# A helical minibinder against bacterial ADP-ribose pyrophosphatase

The starting design is a 64-residue minibinder that lays two helices against a bacterial ADP-ribose pyrophosphatase. All structures and binding outcomes here come from computation, and none has been measured.

Target: MRGGRNEVVEEYQHLIERGLTQESIYRGQLLKLRVDTVALPNGETAQREIVEHPGAVAAVPVTEDDQVIMVRQFRYPINQITIEIPAGKLEFGEEPETALKRELAEETGLKAGKIQLLGEFYSAPGFSNEKILVYLVRELSPQVITEKTDSEEFLEPVKIPLDEALRMAADGRLRDAKTIIGLNWAKAALRE

Starting design: MSSSEEKFVKQAEKVFKKLLEDGDPKLVKRYLRFFKVFLGEDHPELYKEMLEEFKEFLKKKKKK

Modelled complex:
Amino acid sequence: MRGGRNEVVEEYQHLIERGLTQESIYRGQLLKLRVDTVALPNGETAQREIVEHPGAVAAVPVTEDDQVIMVRQFRYPINQITIEIPAGKLEFGEEPETALKRELAEETGLKAGKIQLLGEFYSAPGFSNEKILVYLVRELSPQVITEKTDSEEFLEPVKIPLDEALRMAADGRLRDAKTIIGLNWAKAALRE
Amino acid sequence: MSSSEEKFVKQAEKVFKKLLEDGDPKLVKRYLRFFKVFLGEDHPELYKEMLEEFKEFLKKKKKK
């Protein structure tokens, strides 16, 4: 149709891969690994190794005096201590804001009076469908958590001036993608 | 101290008192780590009082 618009898929058909078969390889506590056979745009086939992830939420908790609350933790896969914004994976059937409130409380002991979705991004789309939703949270106050906290998480909260955290993101002292993205998105949102 | 900071501090005090009343030492200890971050520099005397109350709480538990 000369007067209509092409859908993005139709416009980029020369890039599209079509799933043919799927094979489950591993089902862990967090991740599921599968291998798909796909049809390439040139008609040949290829294999795609895919890590399924349930998705995650992350909070940028900013105080009224422009401090950001983050957590220090050990990340075994990279064998490093990191400083990160609070985050956690979605549980089965859980709404993102419910997960956000739960993770904020568990990791920082805080609740938020104001919650704003900043955006979402894919952490590693070359091999995983992990999507992370990032929220700015404000109007922070302490709350009592009545349920048992998972004994396998060991986090240390920290409070850092937002501008210092942004400098740490810019100069490589912060190396966690959601933290770098979240701090910058929060700064942009606070300017508006 | 700002009005919102006063509210934060009062809420922290309420939370701490509730934690002591509930009587779970592991949970109280976890929250003392949060309060160290939120109060330790800006309200050091309050945080010190919380630590002393926790020590007394532990002494009462051990006496039985």

On binder helix 1, F8 sits against the target's L110, L140, S141 and P142, while Q11, V15 and K18 follow the stretch from P142 to V144. On helix 2, Y31 hydrogen-bonds to the backbone of a target loop, F34 covers target residues E107 to G109 and P157, and F38 rests on the target's I69 and L110. Each design is compared with the reference, the best design so far, which at first is the starting one.

## The two helical faces

With F8->H and F38->L in place, the binder is predicted to fall far below the reference. No reliable pose emerges. Both phenylalanines lie against the target's L110, so a more polar ring and a smaller side chain may together strip that patch of its cover.

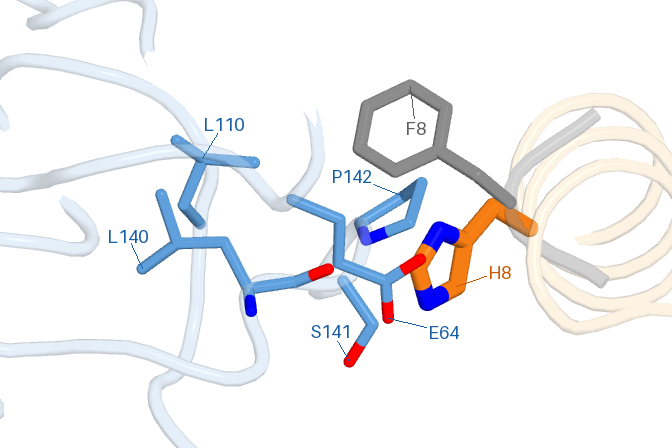
F8->H beside the target's L110, L140 and P142, with the old side chain gray, the new one orange and target residues blue. Throughout, dashed lines are the polar contacts of just the one model drawn; the text follows the consensus of the predictions, so the two can differ.

Modelling S4->I with R30->D suggests much poorer binding, and the binder cannot be placed with confidence. In the reference, S4 hydrogen-bonds to the target's E64 and R30 to the backbone of its E106. Neither replacement side chain can donate such a bond, and aspartate may also be repelled by the nearby glutamates.

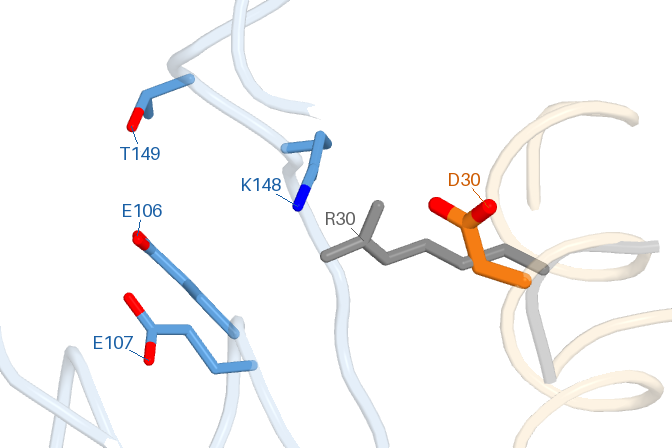
R30->D near the target's E106, E107 and T149.

The R30->N and F34->Y changes are predicted to hurt binding. N30 hydrogen-bonds to the target's T149 but lacks arginine's bond to the E106 backbone. Y34 takes up that bond and keeps the old ring's packing, and the binder's R33 gains a bond to the target's L155 backbone. These contacts do not explain the decline, though the lost positive charge could contribute.

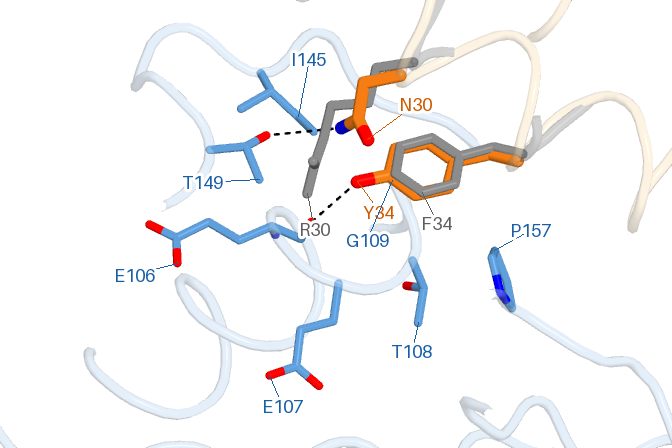
F34->Y and R30->N among the target's E106, E107, T149 and P157.

Under the F8->K and Y31->V variant, interaction with the target is expected to be strongly disfavoured. Its pose is uncertain. Lysine brings charge to a largely nonpolar patch, while valine lacks the reach and hydroxyl of Y31, which bonds to the target's Q143 and I145 backbone. Either could be responsible.

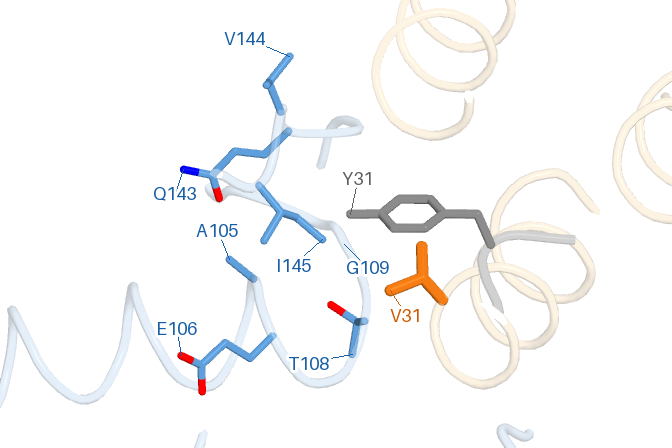
Y31->V near the target's G109, Q143 and I145.

## The aromatic residues of helix 2

With V9->N and F34->W, the binder is predicted to outperform the reference. Position 9 has no lasting target contact in either form. W34 keeps the phenylalanine's contacts, extends to the target's E106 and I145, and hydrogen-bonds to the E107 backbone. The larger ring and its NH are the likelier cause, though the changes are not tested separately. Both are carried forward.

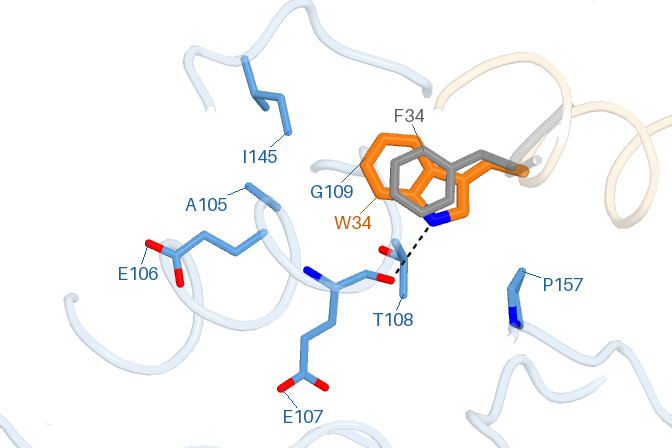
F34->W against the target's E106 to G109, I145 and P157.

Modelling Y31->L with F35->L points to far weaker binding. Y31 loses its hold on the target's Q143 and I145, and F35 its packing on P142, with neither leucine making steady contact. The binder's W34 also shifts from G109 and I145 towards I69 and V71, so the rings at 31 and 35 may help keep the helix seated.

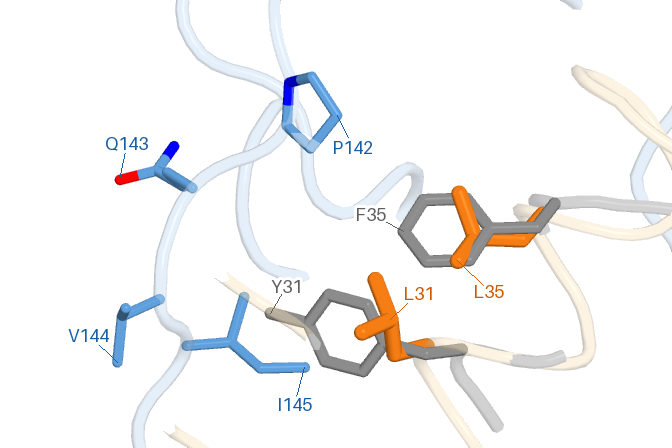
Y31->L and F35->L beside the target's P142 to I145.

The W34->Q change hurts predicted binding. Glutamine bonds to the target's E106 backbone and still meets P157, but gives up the rest of tryptophan's broad packing. The binder's Q11 and Y31 also lose their bonds to P142 and Q143. A hydrogen-bond donor without a ring appears insufficient here.

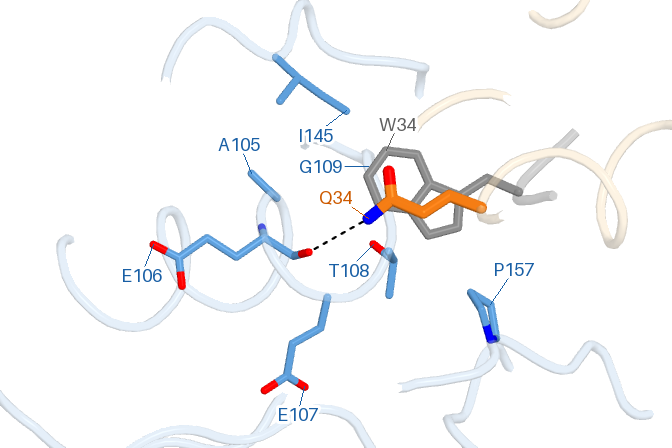
W34->Q near the target's E106, E107, G109 and P157.

Under the F38->Y variant, the modelled interaction is favoured. The ring stays on the target's I69 and L110, the main chain keeps its bond to K159, and packing on T108 becomes a hydrogen bond to that residue's backbone. The added hydroxyl probably finds a polar partner at little cost to the nonpolar fit. This design becomes the reference.

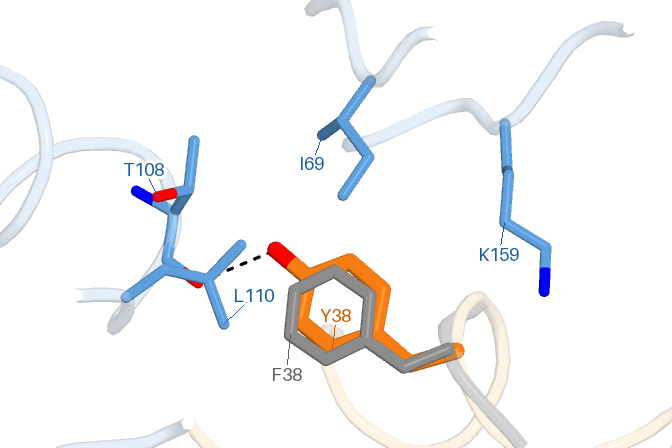
F38->Y among the target's I69, T108, L110 and K159.

## Around the target's L110 and P142

With S4->R and F35->N, the binder is expected to underperform the reference. R4 forms salt bridges with the target's E64 and E139, but N35 leaves P142, and the binder's Y31 loses its bonds to the Q143 and I145 backbone. Exposed salt bridges plausibly cannot repay those losses.

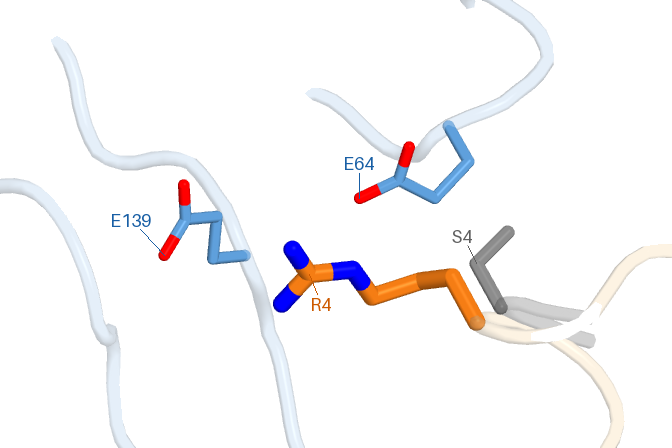
S4->R beside the target's E64 and E139.

Modelling F8->H with F35->W suggests a large drop in binding. W35 still rests on the target's P142. H8 hydrogen-bonds to the L140 backbone but no longer packs on L110, L140 or P142, and the binder's Q11 loses its bond to P142. The contacts point to position 8, although a cost from tryptophan cannot be excluded.

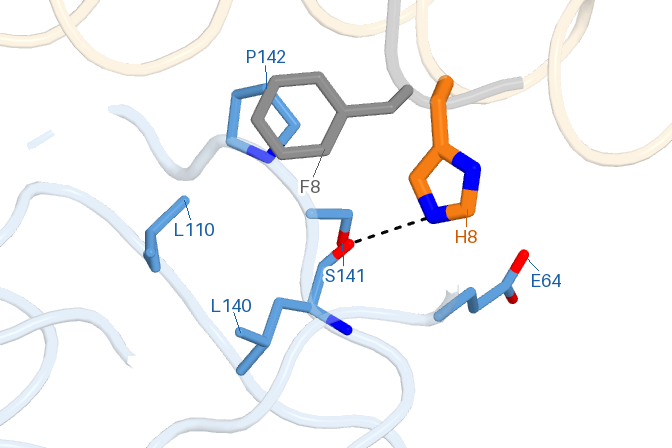
F8->H near the target's L110, L140, S141 and P142.

The Y31->A and Y38->E changes are computed to hurt binding severely. A31 loses touch with the target's Q143 and I145. E38 retains only the contact with L110, putting a charge beside a nonpolar side chain. The binder's W34 also loses packing on E106 and P157, suggesting that the aromatic face loosens as a whole.

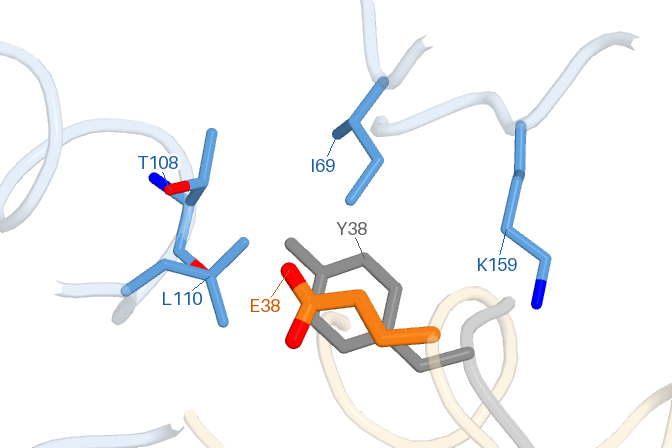
Y38->E among the target's I69, T108, L110 and K159.

Under the F8->R and R33->A variant, predicted interaction is heavily disfavoured, with no dependable pose. R33 only grazes the target's P157 in the reference, whereas F8 packs broadly from L110 to P142. Replacing that ring with a charged chain is the more plausible cause.

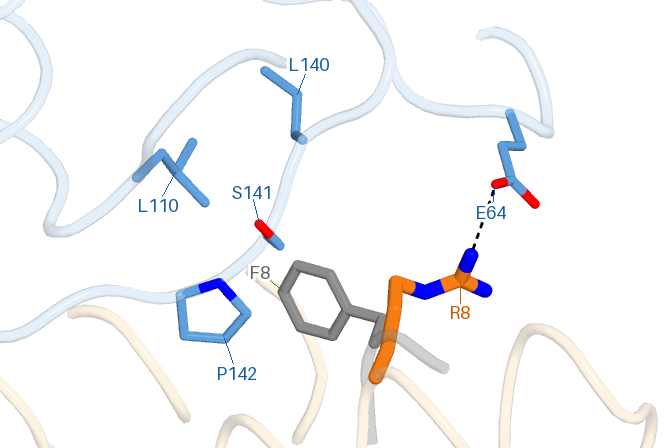
F8->R near the target's L110, L140 and P142.

## Along helix 1 and around the rim

With Q11->L and V15->I, the binder roughly matches the reference in predicted binding, and the changes are not kept. L11 still lies on the target's P142 without glutamine's backbone bond, and I15 covers P142 to V144 as valine does. That bond seems dispensable, at least in this pairing.

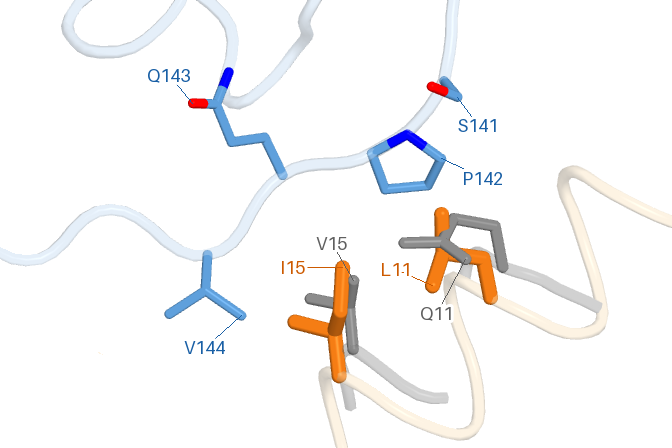
V15->I and Q11->L along the target's S141 to V144.

Modelling D42->L suggests essentially unchanged binding, so D42 stays. The aspartate forms a salt bridge with the target's K159 but also sits near its like-charged D65, and leucine only brushes them. Losing an attraction and a repulsion together may cancel out.

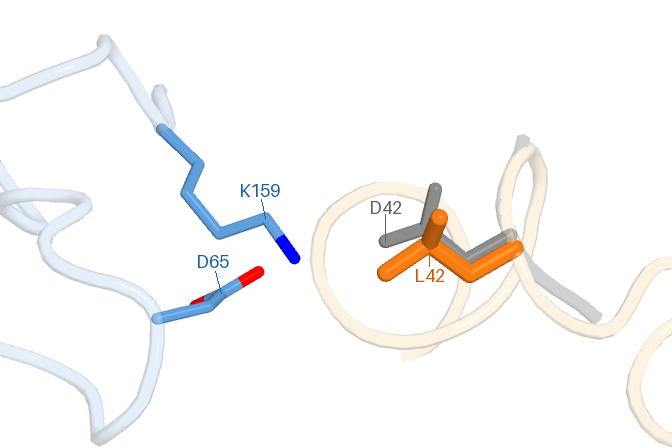
D42->L near the target's D65 and K159.

The R30->E and R33->E changes are predicted to hurt binding badly, and leave the pose unresolved. In the reference, R30 bonds to the target's E106 backbone and T149, while R33 lightly meets P157. Reversing both charges near the target's E106, E107 and E147 probably creates repulsion, consistent with the earlier design containing D30.

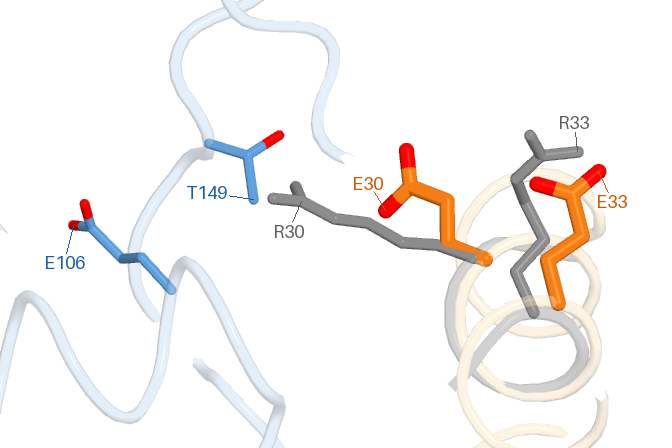
R30->E and R33->E laid onto the earlier design's pose, near the target's E106 and T149.

Under the F8->T variant, interaction is expected to be sharply disfavoured. Threonine only skims the target's L140 and P142 and misses L110 and S141. This change stands alone, so it shows that losing F8 can be enough for a large predicted loss. Together with the histidine, lysine and arginine designs, it suggests the patch needs a large nonpolar side chain.

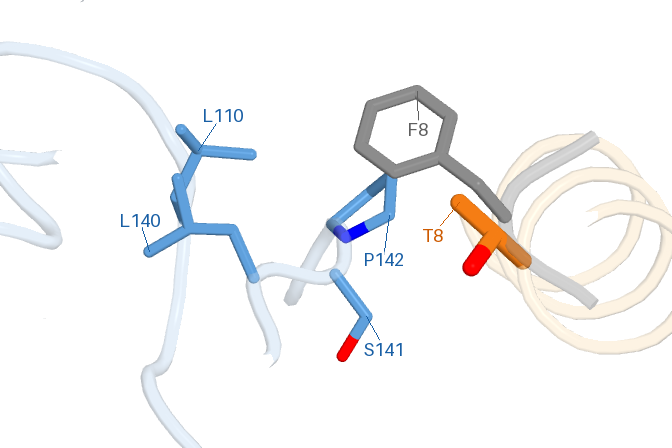
F8->T near the target's L110, L140, S141 and P142.

With L19->V and D22->Q, the binder is predicted to improve on the reference. V19 gives up leucine's faint contact with the target's V144, Q22 comes lightly against V144 and I145, and the binder's L27 gains packing on E147. Such small shifts do not clearly explain the gain, though removing a negative charge may suit this acidic region. Both changes are carried forward.

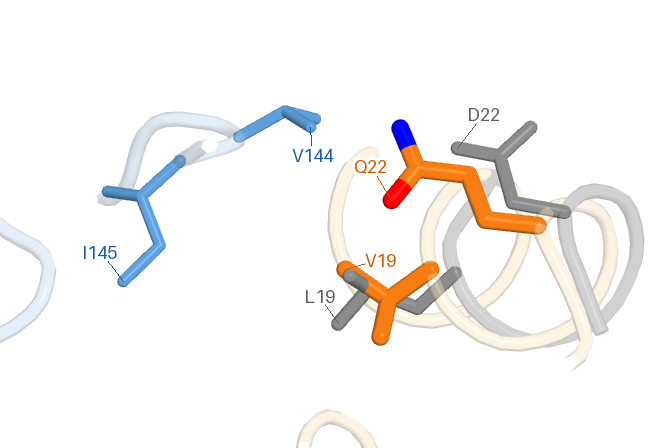
D22->Q and L19->V beside the target's V144 and I145.

Modelling K26->E suggests about the same binding, and the reference stands. K26 is only marginally in contact with the target's E147, and E26 makes no steady contact. This position is probably too peripheral for its charge to matter much.

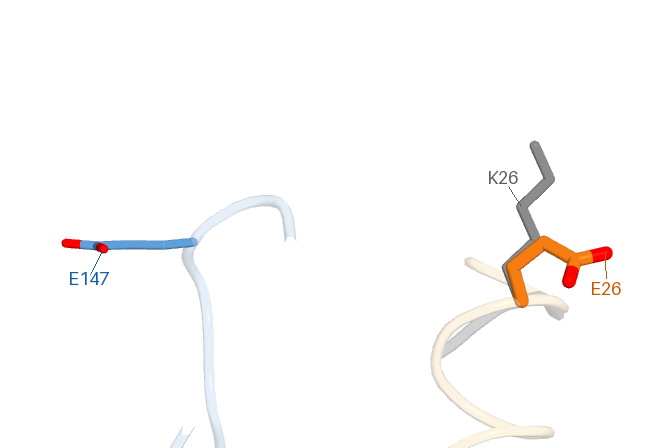
K26->E near the target's E147.

## What the target wants

The best design carries V9->N, L19->V, D22->Q, F34->W and F38->Y. It is predicted to bind far better than the starting design, and its interface is modelled with confidence.

Final design: MSSSEEKFNKQAEKVFKKVLEQGDPKLVKRYLRWFKVYLGEDHPELYKEMLEEFKEFLKKKKKK

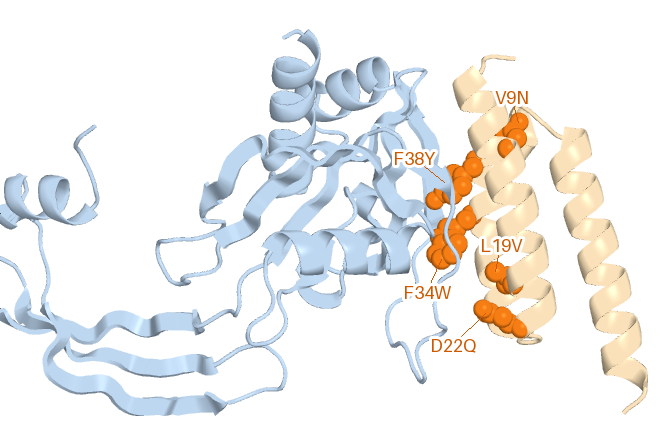
The final complex, with the target pale blue, the binder pale orange and side chains that differ from the start as orange spheres.

The predictions favour an aromatic core that combines packing with hydrogen bonds to the target's backbone. Binder position 8 wants a large nonpolar side chain, here phenylalanine, on the target's L110, L140 and P142. Tryptophan suits position 34, spanning E107 to G109, I145 and P157, and tyrosine suits position 38, covering I69 and L110 while bonding to T108. Y31 on the Q143 to I145 loop and F35 on P142 also look worth keeping, although they are only ever replaced alongside another residue.

At the rim, the models favour keeping the binder's R30, which in the final design bonds to the target's E106 backbone and forms a salt bridge with E147. Binder positions 11, 15, 26 and 42 tolerate the substitutions tried. The predictions argue against acidic residues at position 30, against small or charged replacements for the core rings, and against trading ring packing for an isolated hydrogen bond or salt bridge.